Designing a minibinder against the ferric uptake regulation protein

An arginine stood out from a target helix, between a hydrophobic patch and a lysine. This site belonged to the ferric uptake regulation protein, a bacterial regulator of iron metabolism.

Target sequence: MKAKLLQFQQYLHRAGLKATRQRELIARAFFATTTHVSAEGLYRQVGGRNPRIGLVTVYRTLKLLKNAGLAHERQFGDGRGLFEHASSERHHDHIICTECGKITEFASCEIEALQEQIVRRLGFSIQYHKLELYGLCRDCGANVSRGPGKVSAIVAG

Starting binder, 65 residues: SEEDEPLDEEFLQAMEAALSQVPGVDPKAIIQEFKDEEPGQAEAAEILEKIIRIFRREARRRARQ

Backbone model:
Amino acid sequence: MKAKLLQFQQYLHRAGLKATRQRELIARAFFATTTHVSAEGLYRQVGGRNPRIGLVTVYRTLKLLKNAGLAHERQFGDGRGLFEHASSERHHDHIICTECGKITEFASCEIEALQEQIVRRLGFSIQYHKLELYGLCRDCGANVSRGPGKVSAIVAG
Amino acid sequence: SEEDEPLDEEFLQAMEAALSQVPGVDPKAIIQEFKDEEPGQAEAAEILEKIIRIFRREARRRARQ
Repeated sequence: MKAKLLQFQQYLHRAGLKATRQRELIARAFFATTTHVSAEGLYRQVGGRNPRIGLVTVYRTLKLLKNAGLAHERQFGDGRGLFEHASSERHHDHIICTECGKITEFASCEIEALQEQIVRRLGFSIQYHKLELYGLCRDCGANVSRGPGKVSAIVAG
Repeated sequence: SEEDEPLDEEFLQAMEAALSQVPGVDPKAIIQEFKDEEPGQAEAAEILEKIIRIFRREARRRARQ
């Protein structure tokens, strides 16, 4: 927590930007979250104690956290723009429940190996990728049984 | 190499007009936040689109009740 706030404050200083109280409060709330958060969700979290903090200020602060390398912004195919901590030590991808919106993180060495094989055959090298899977979570699809998928789920938290 | 253009009165007026078409929004309060934050025009347009989408989605959910 304090190390991330110091990193953000140092970024703001290098960028010639003020480390305002509003930016600090938004950053503290963001670093306290353990899941993906929308700008609207974070706005509602901070607005209870700080009604003068507006949605523009929240979006701007989240963009600054992204530019500081402390957050990743993800645009999901269901139309949600969500932010997550950049402190994950492992790359991960996302699976989204189309019914309840639950997001589960996963990583699969097998999928990544196939991605490398395909792009090399096409004359490319991967620098980064984005993979989103849309389906039903256990609670929403409990009676559906399909062929096995070998995917490791990594729960952020 | 080209930097984002600063906000000017014409751009702010266009943003306020767009916000005036959105239910549940106080356009002047949001424009004041843009003035305080001073993003460039491209960033401001991006933020504005997201704000408008949020409030229009909320308005549509209320209309279904």

All structures and binding effects here were computed, and none was tested experimentally.

The arginine was target R60, and the patch comprised target L55, V56 and Y59. Binder helices 2 and 3 covered both, setting glutamates against the basic residues and isoleucines against the patch. Each mutant was made from, and compared with, the template, meaning the best binder so far.

1. The E33→S, F34→N, E43→D and I51→M substitutions greatly reduced predicted affinity. No reliable complex emerged. In the template, binder E33 hydrogen-bonded to the backbone of target V56 and T57, while F34 and I51 covered target V56. Shorter, polar replacements in helix 2 probably weakened this grip.

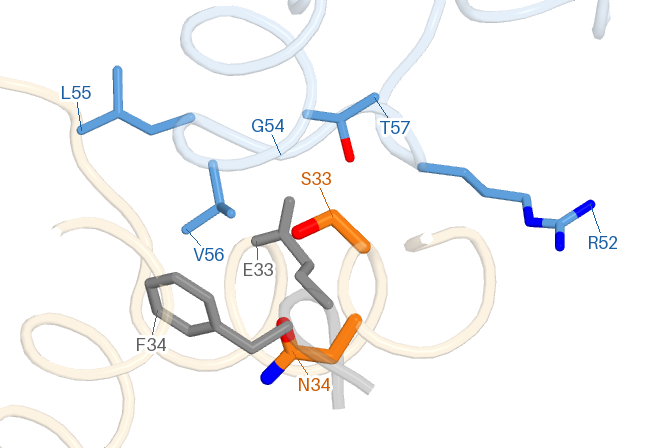
E33→S and F34→N near target G54, V56 and T57, with old side chains gray, new ones orange and target residues blue. These views use one predicted model apiece and draw its polar contacts as dashes; some don't hold up in repeat predictions, and the text doesn't count them.

2. Following E33→D, F34→L, E38→D and I47→F, the binder was expected to bind far less tightly. Its placement was uncertain. Aspartate kept the charge at binder position 33 but may have fallen short of the target backbone, and phenylalanine at 47 may have crowded target V56 and Y59.

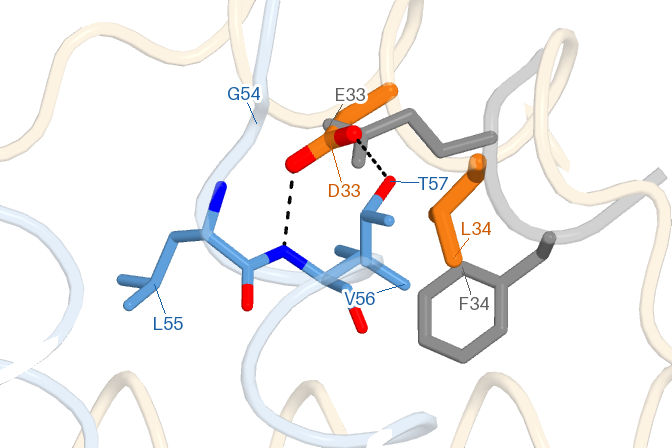
E33→D and F34→L beside target G54, L55, V56 and T57.

3. E33→V, E37→Y, E46→N and K50→R raised a flag for a large predicted affinity loss. The model found no convincing arrangement. Binder E37 and E46 had formed salt bridges with target R23 and K63, respectively, which neutral replacements could not supply.

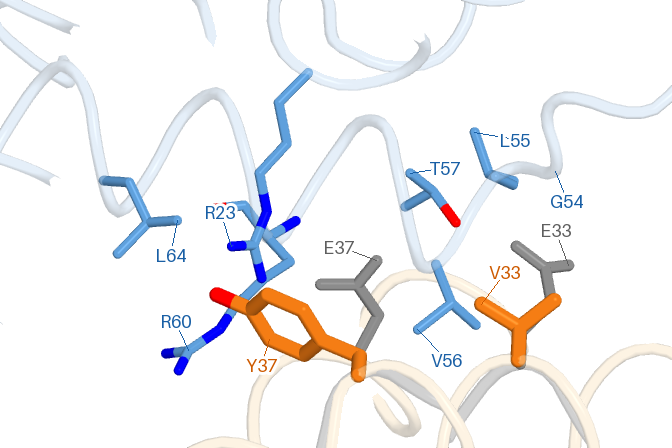
E33→V and E37→Y, overlaid on the template's pose, near target R23, V56 and R60.

4. For E33→T, E37→R, E43→A and I47→V, the computed verdict was strongly detrimental. Docking was again unresolved. Arginine at binder position 37 would have faced target R23 and R60, suggesting repulsion, while alanine at 43 gave up a salt bridge to the latter.

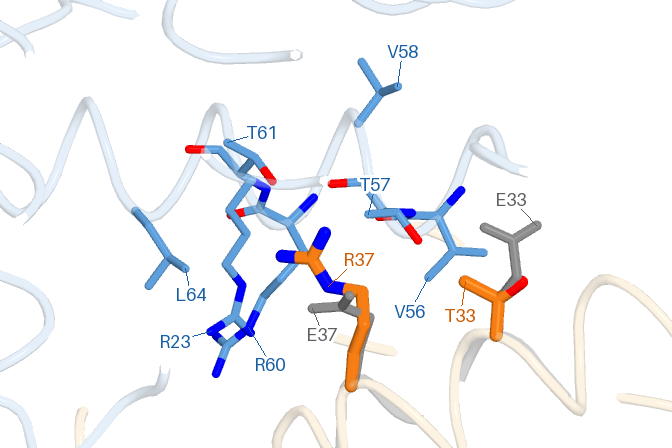
E33→T and E37→R, overlaid on the template's pose, near target R23, T57 and R60.

5. The Q13→A, P39→M, I54→H and F55→L substitutions enhanced predicted affinity. In the binder's loop, M39 rested against target R60, which proline had only grazed, so its longer side chain may have helped. Binder H54 kept contact with target E40 but lost Y59, and positions 13 and 55 made no stable contact. This mutant became the template.

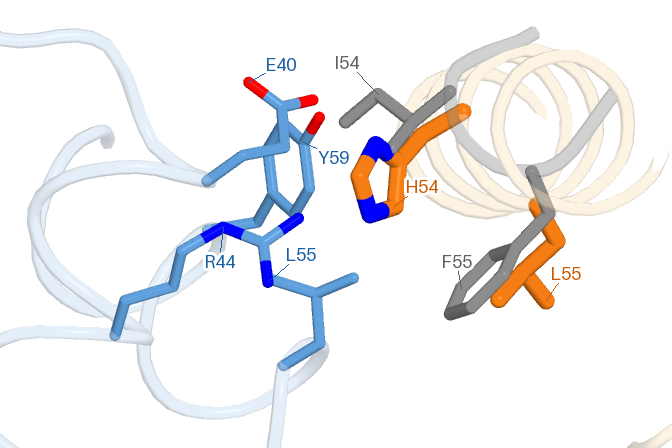
I54→H and F55→L near target E40, L55 and Y59.

6. With E37→M, E38→Y, K50→L and R57→L, much weaker binding was expected. Binder M37 and L50 still lay against the target, but their predecessors' salt bridges to target R23 and E73 were gone. Added hydrophobic contact, including binder L57 against target R80, apparently did not compensate.

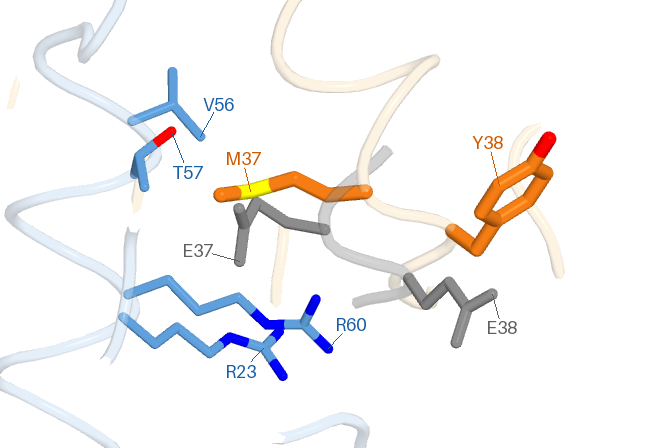
E37→M and E38→Y beside target R23, T57 and R60.

7. Q21→E, P27→A, F34→I and H54→A were flagged as probably leaving affinity unchanged. Binder I34 still covered target V56, and A54 still touched target E40. The other two positions lay outside the interface. Neither aromatic ring seemed essential here, and the template was retained.

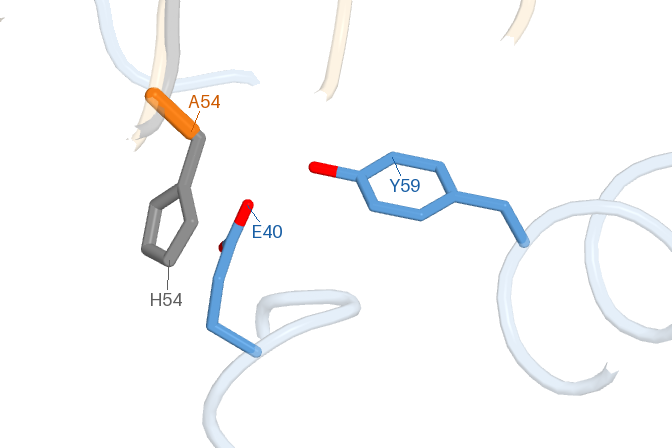
H54→A near target E40 and Y59, with the old binder overlaid on the new pose.

8. The F34→L, E43→L, R57→L and E58→L mutant was judged inconsequential for predicted binding. Binder L34 maintained contact with target V56. Binder L43 lost salt bridges to target R60 and K63 yet still lay against both, suggesting that contact with their long side chains could suffice. The template stayed.

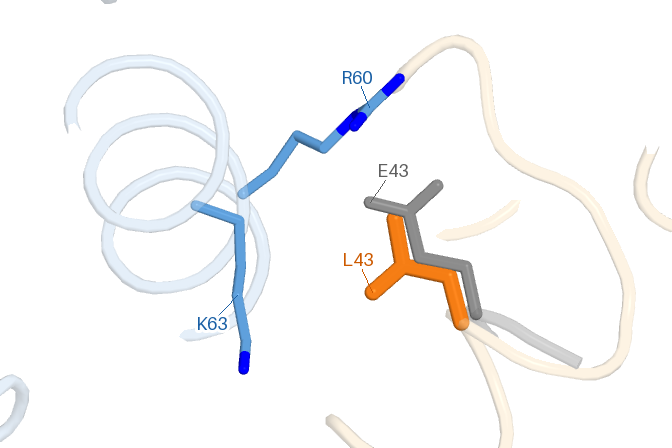
E43→L beside target R60 and K63.

9. The E46→M, I51→L, H54→N and R57→K substitutions sharply lowered predicted affinity. Binder position 46 lost its salt bridge to target K63, and 51 lost target V56. These losses seemed to outweigh new hydrogen bonds from binder N54 to target Y59 and from binder K57 to the backbone of target D78.

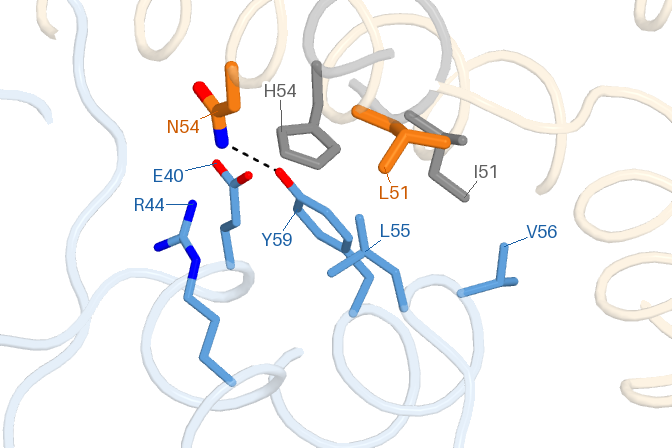
I51→L and H54→N near target E40, L55, V56 and Y59.

10. After E33→Y, E43→Q, I51→L and E58→L, the binder was predicted to hold the target far more weakly. No dependable complex was obtained. Tyrosine may have been too bulky beside target G54 and V56, and leucine at binder position 51 had already accompanied a loss.

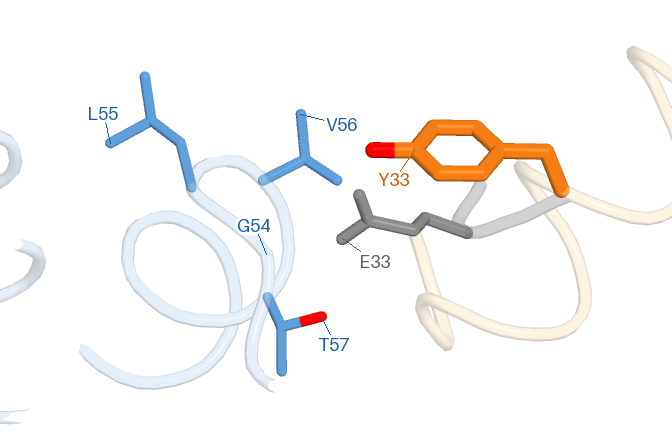
E33→Y beside target G54, L55, V56 and T57.

11. Q21→E, A29→K, E33→Q and E38→G signaled a predicted affinity gain. Binder Q33 hydrogen-bonded to the backbone of target L55 as well as V56, plausibly because glutamine kept glutamate's reach. Loop residue G38 gave up a backbone hydrogen bond to target R60, but binder E37 gained a salt bridge there, and H54 gained a hydrogen bond to target Y59. Binder positions 21 and 29 remained outside the interface. All four mutations entered the template.

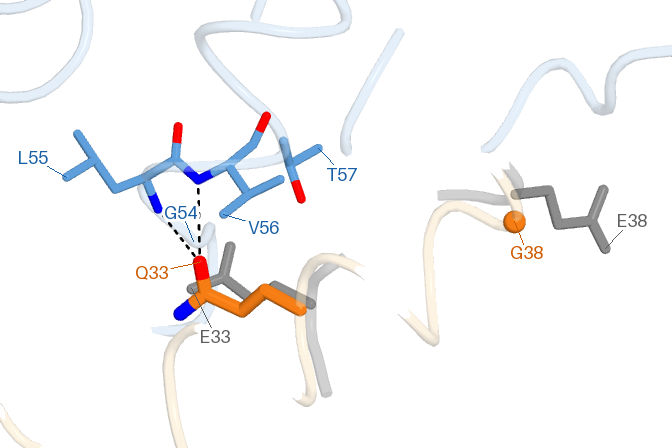
E33→Q and E38→G, shown with target G54, L55, V56 and T57.

12. For E5→P, L7→M, A18→I and H54→Q, the modeled verdict was detrimental. Only binder position 54 touched the target. Glutamine there merely brushed target E40 and Y59, losing histidine's hydrogen bond, and binder R57 lost a salt bridge to target E40. This end of helix 3 may have loosened.

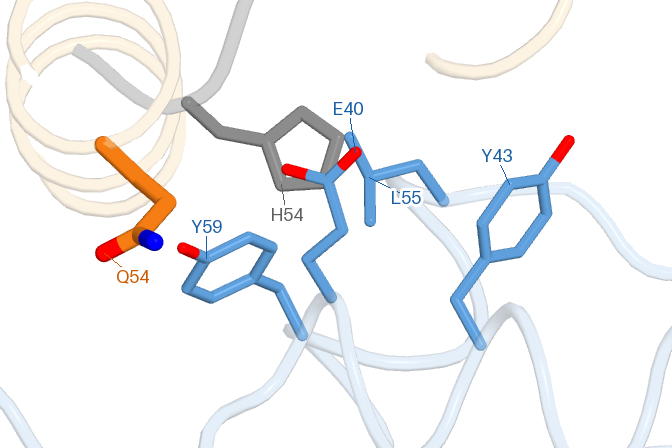
H54→Q near target E40, Y43, L55 and Y59.

13. The P27→A, L48→F, E49→P and I52→V substitutions improved predicted affinity. None of these residues, in helices 2 and 3, made a lasting target contact. Binder E46 gained packing against target K63, but the contacts did not clearly explain the result. The mutant became the template.

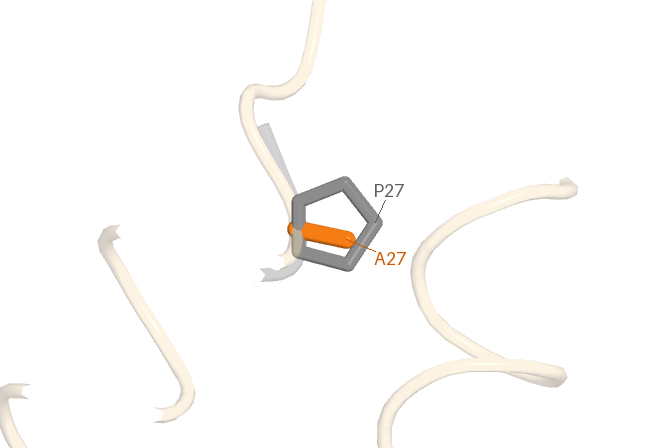
P27→A, with no target residue near enough to be drawn.

14. Following E37→L, I47→F, H54→Y and E58→A, much looser binding was expected. Binder L37 forfeited salt bridges to target R23 and R60 and a hydrogen bond to target T57. Binder Y54 lost target Y43 and Y59, whereas F47 kept isoleucine's contacts. The missing polar interactions were a likely cause.

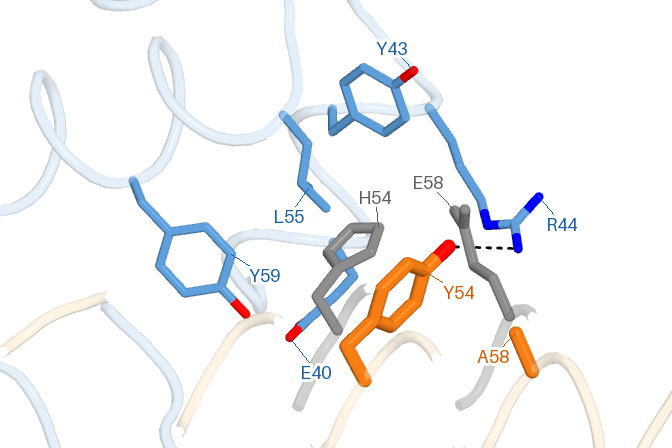
H54→Y and E58→A near target E40, Y43, L55 and Y59.

15. M39→I, E43→I, E46→Y and L55→P drew a flag for a steep drop in predicted affinity. The binder could not be placed reliably. Both of its carboxylates facing target K63 were removed, and proline may have disrupted helix 3.

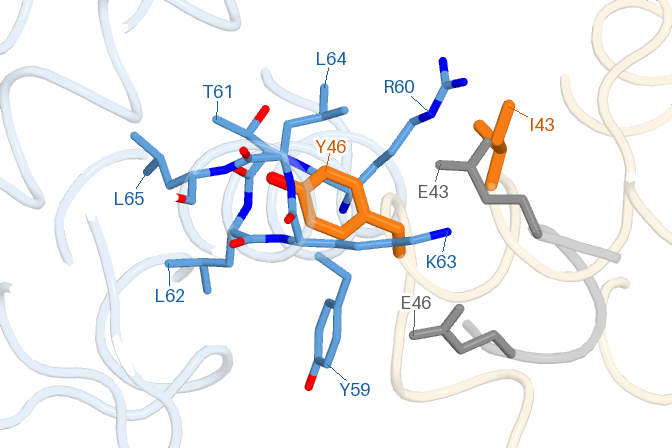
E46→Y and E43→I, overlaid on the template's pose, near target R60 and K63.

16. The E2→P, V25→A, H54→Q and L55→F mutant was judged highly detrimental to predicted binding. Binder Q54 lost target Y43 and Y59, and binder F55 scarcely reached target L55. Binder Q33 also lost its hydrogen bond to that leucine's backbone, suggesting a poorer fit across the patch.

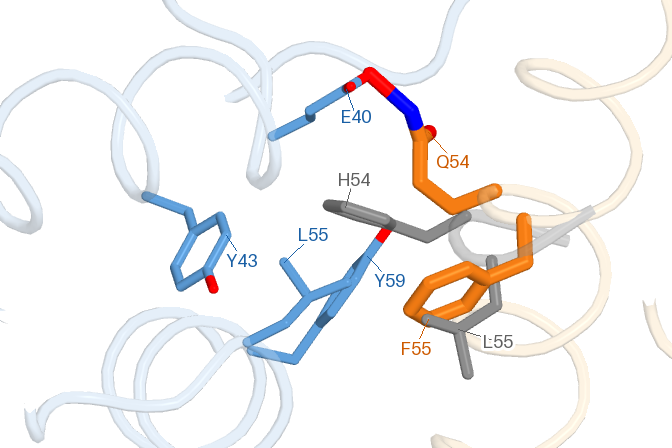
H54→Q and L55→F near target E40, Y43, L55 and Y59.

17. The Q33→M, F34→E, E37→K and E46→K substitutions severely reduced predicted affinity. No credible complex resulted. The new lysines would have confronted target R23, R60 and K63, glutamate would have put charge against target V56, and methionine could not replace glutamine's hydrogen bonds.

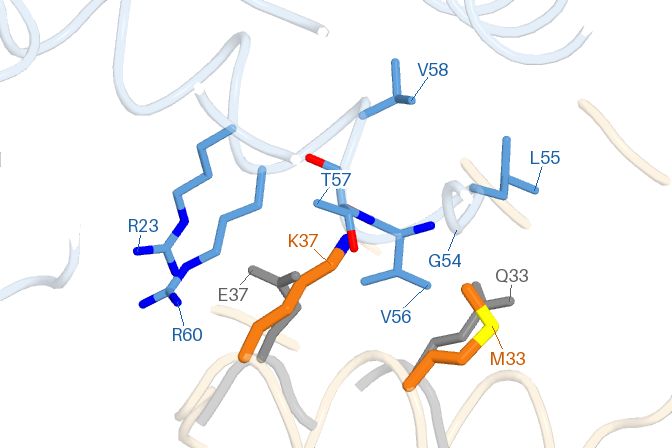
E37→K and Q33→M, overlaid on the template's pose, near target R23, V56 and R60.

The best design was mutant 13, which also carried the mutations of mutants 5 and 11. It was predicted to bind far better than the starting binder, with a confidently modeled interface.

Final sequence: SEEDEPLDEEFLAAMEAALSEVPGVDAKKIIQQFKDEGMGQAEAAEIFPKIVRHLRREARRRARQ

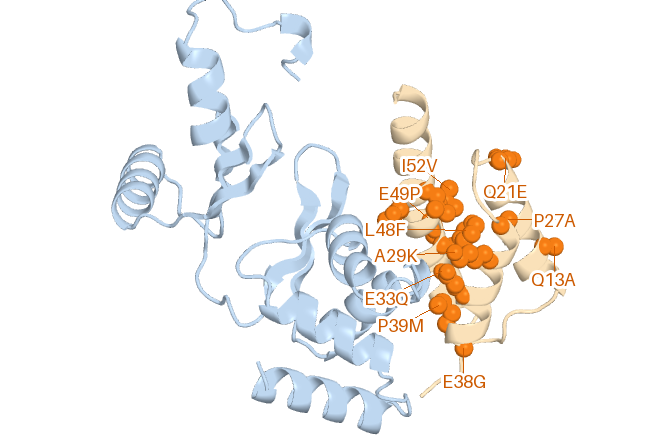
The final complex, with the target pale blue, the binder pale orange and side chains that differ from the start as orange spheres.

Because mutations came in groups, the preferences at single positions remained inferences. Against the target's basic residues, the predictions favored glutamate at binder position 37, facing target R23, T57 and R60, and at 46, facing target K63. Every mutant that replaced either fared much worse. Binder position 43 tolerated leucine, and methionine suited 39, beside target R60.

Around the hydrophobic patch, the predictions favored glutamine or glutamate at binder position 33 to reach the target backbone, and phenylalanine, isoleucine or leucine at 34 to cover target V56. Along binder helix 3, they favored isoleucine at 47 and 51, lysine at 50 for target E73, and leucine at 55. Histidine at 54 met target E40, Y43, L55 and Y59, although alanine had been tolerated in an earlier template. The changes to avoid were positive charge at binder positions 37 and 46, short or bulky residues at 33, polar residues at 34, and glutamine, asparagine or tyrosine at 54.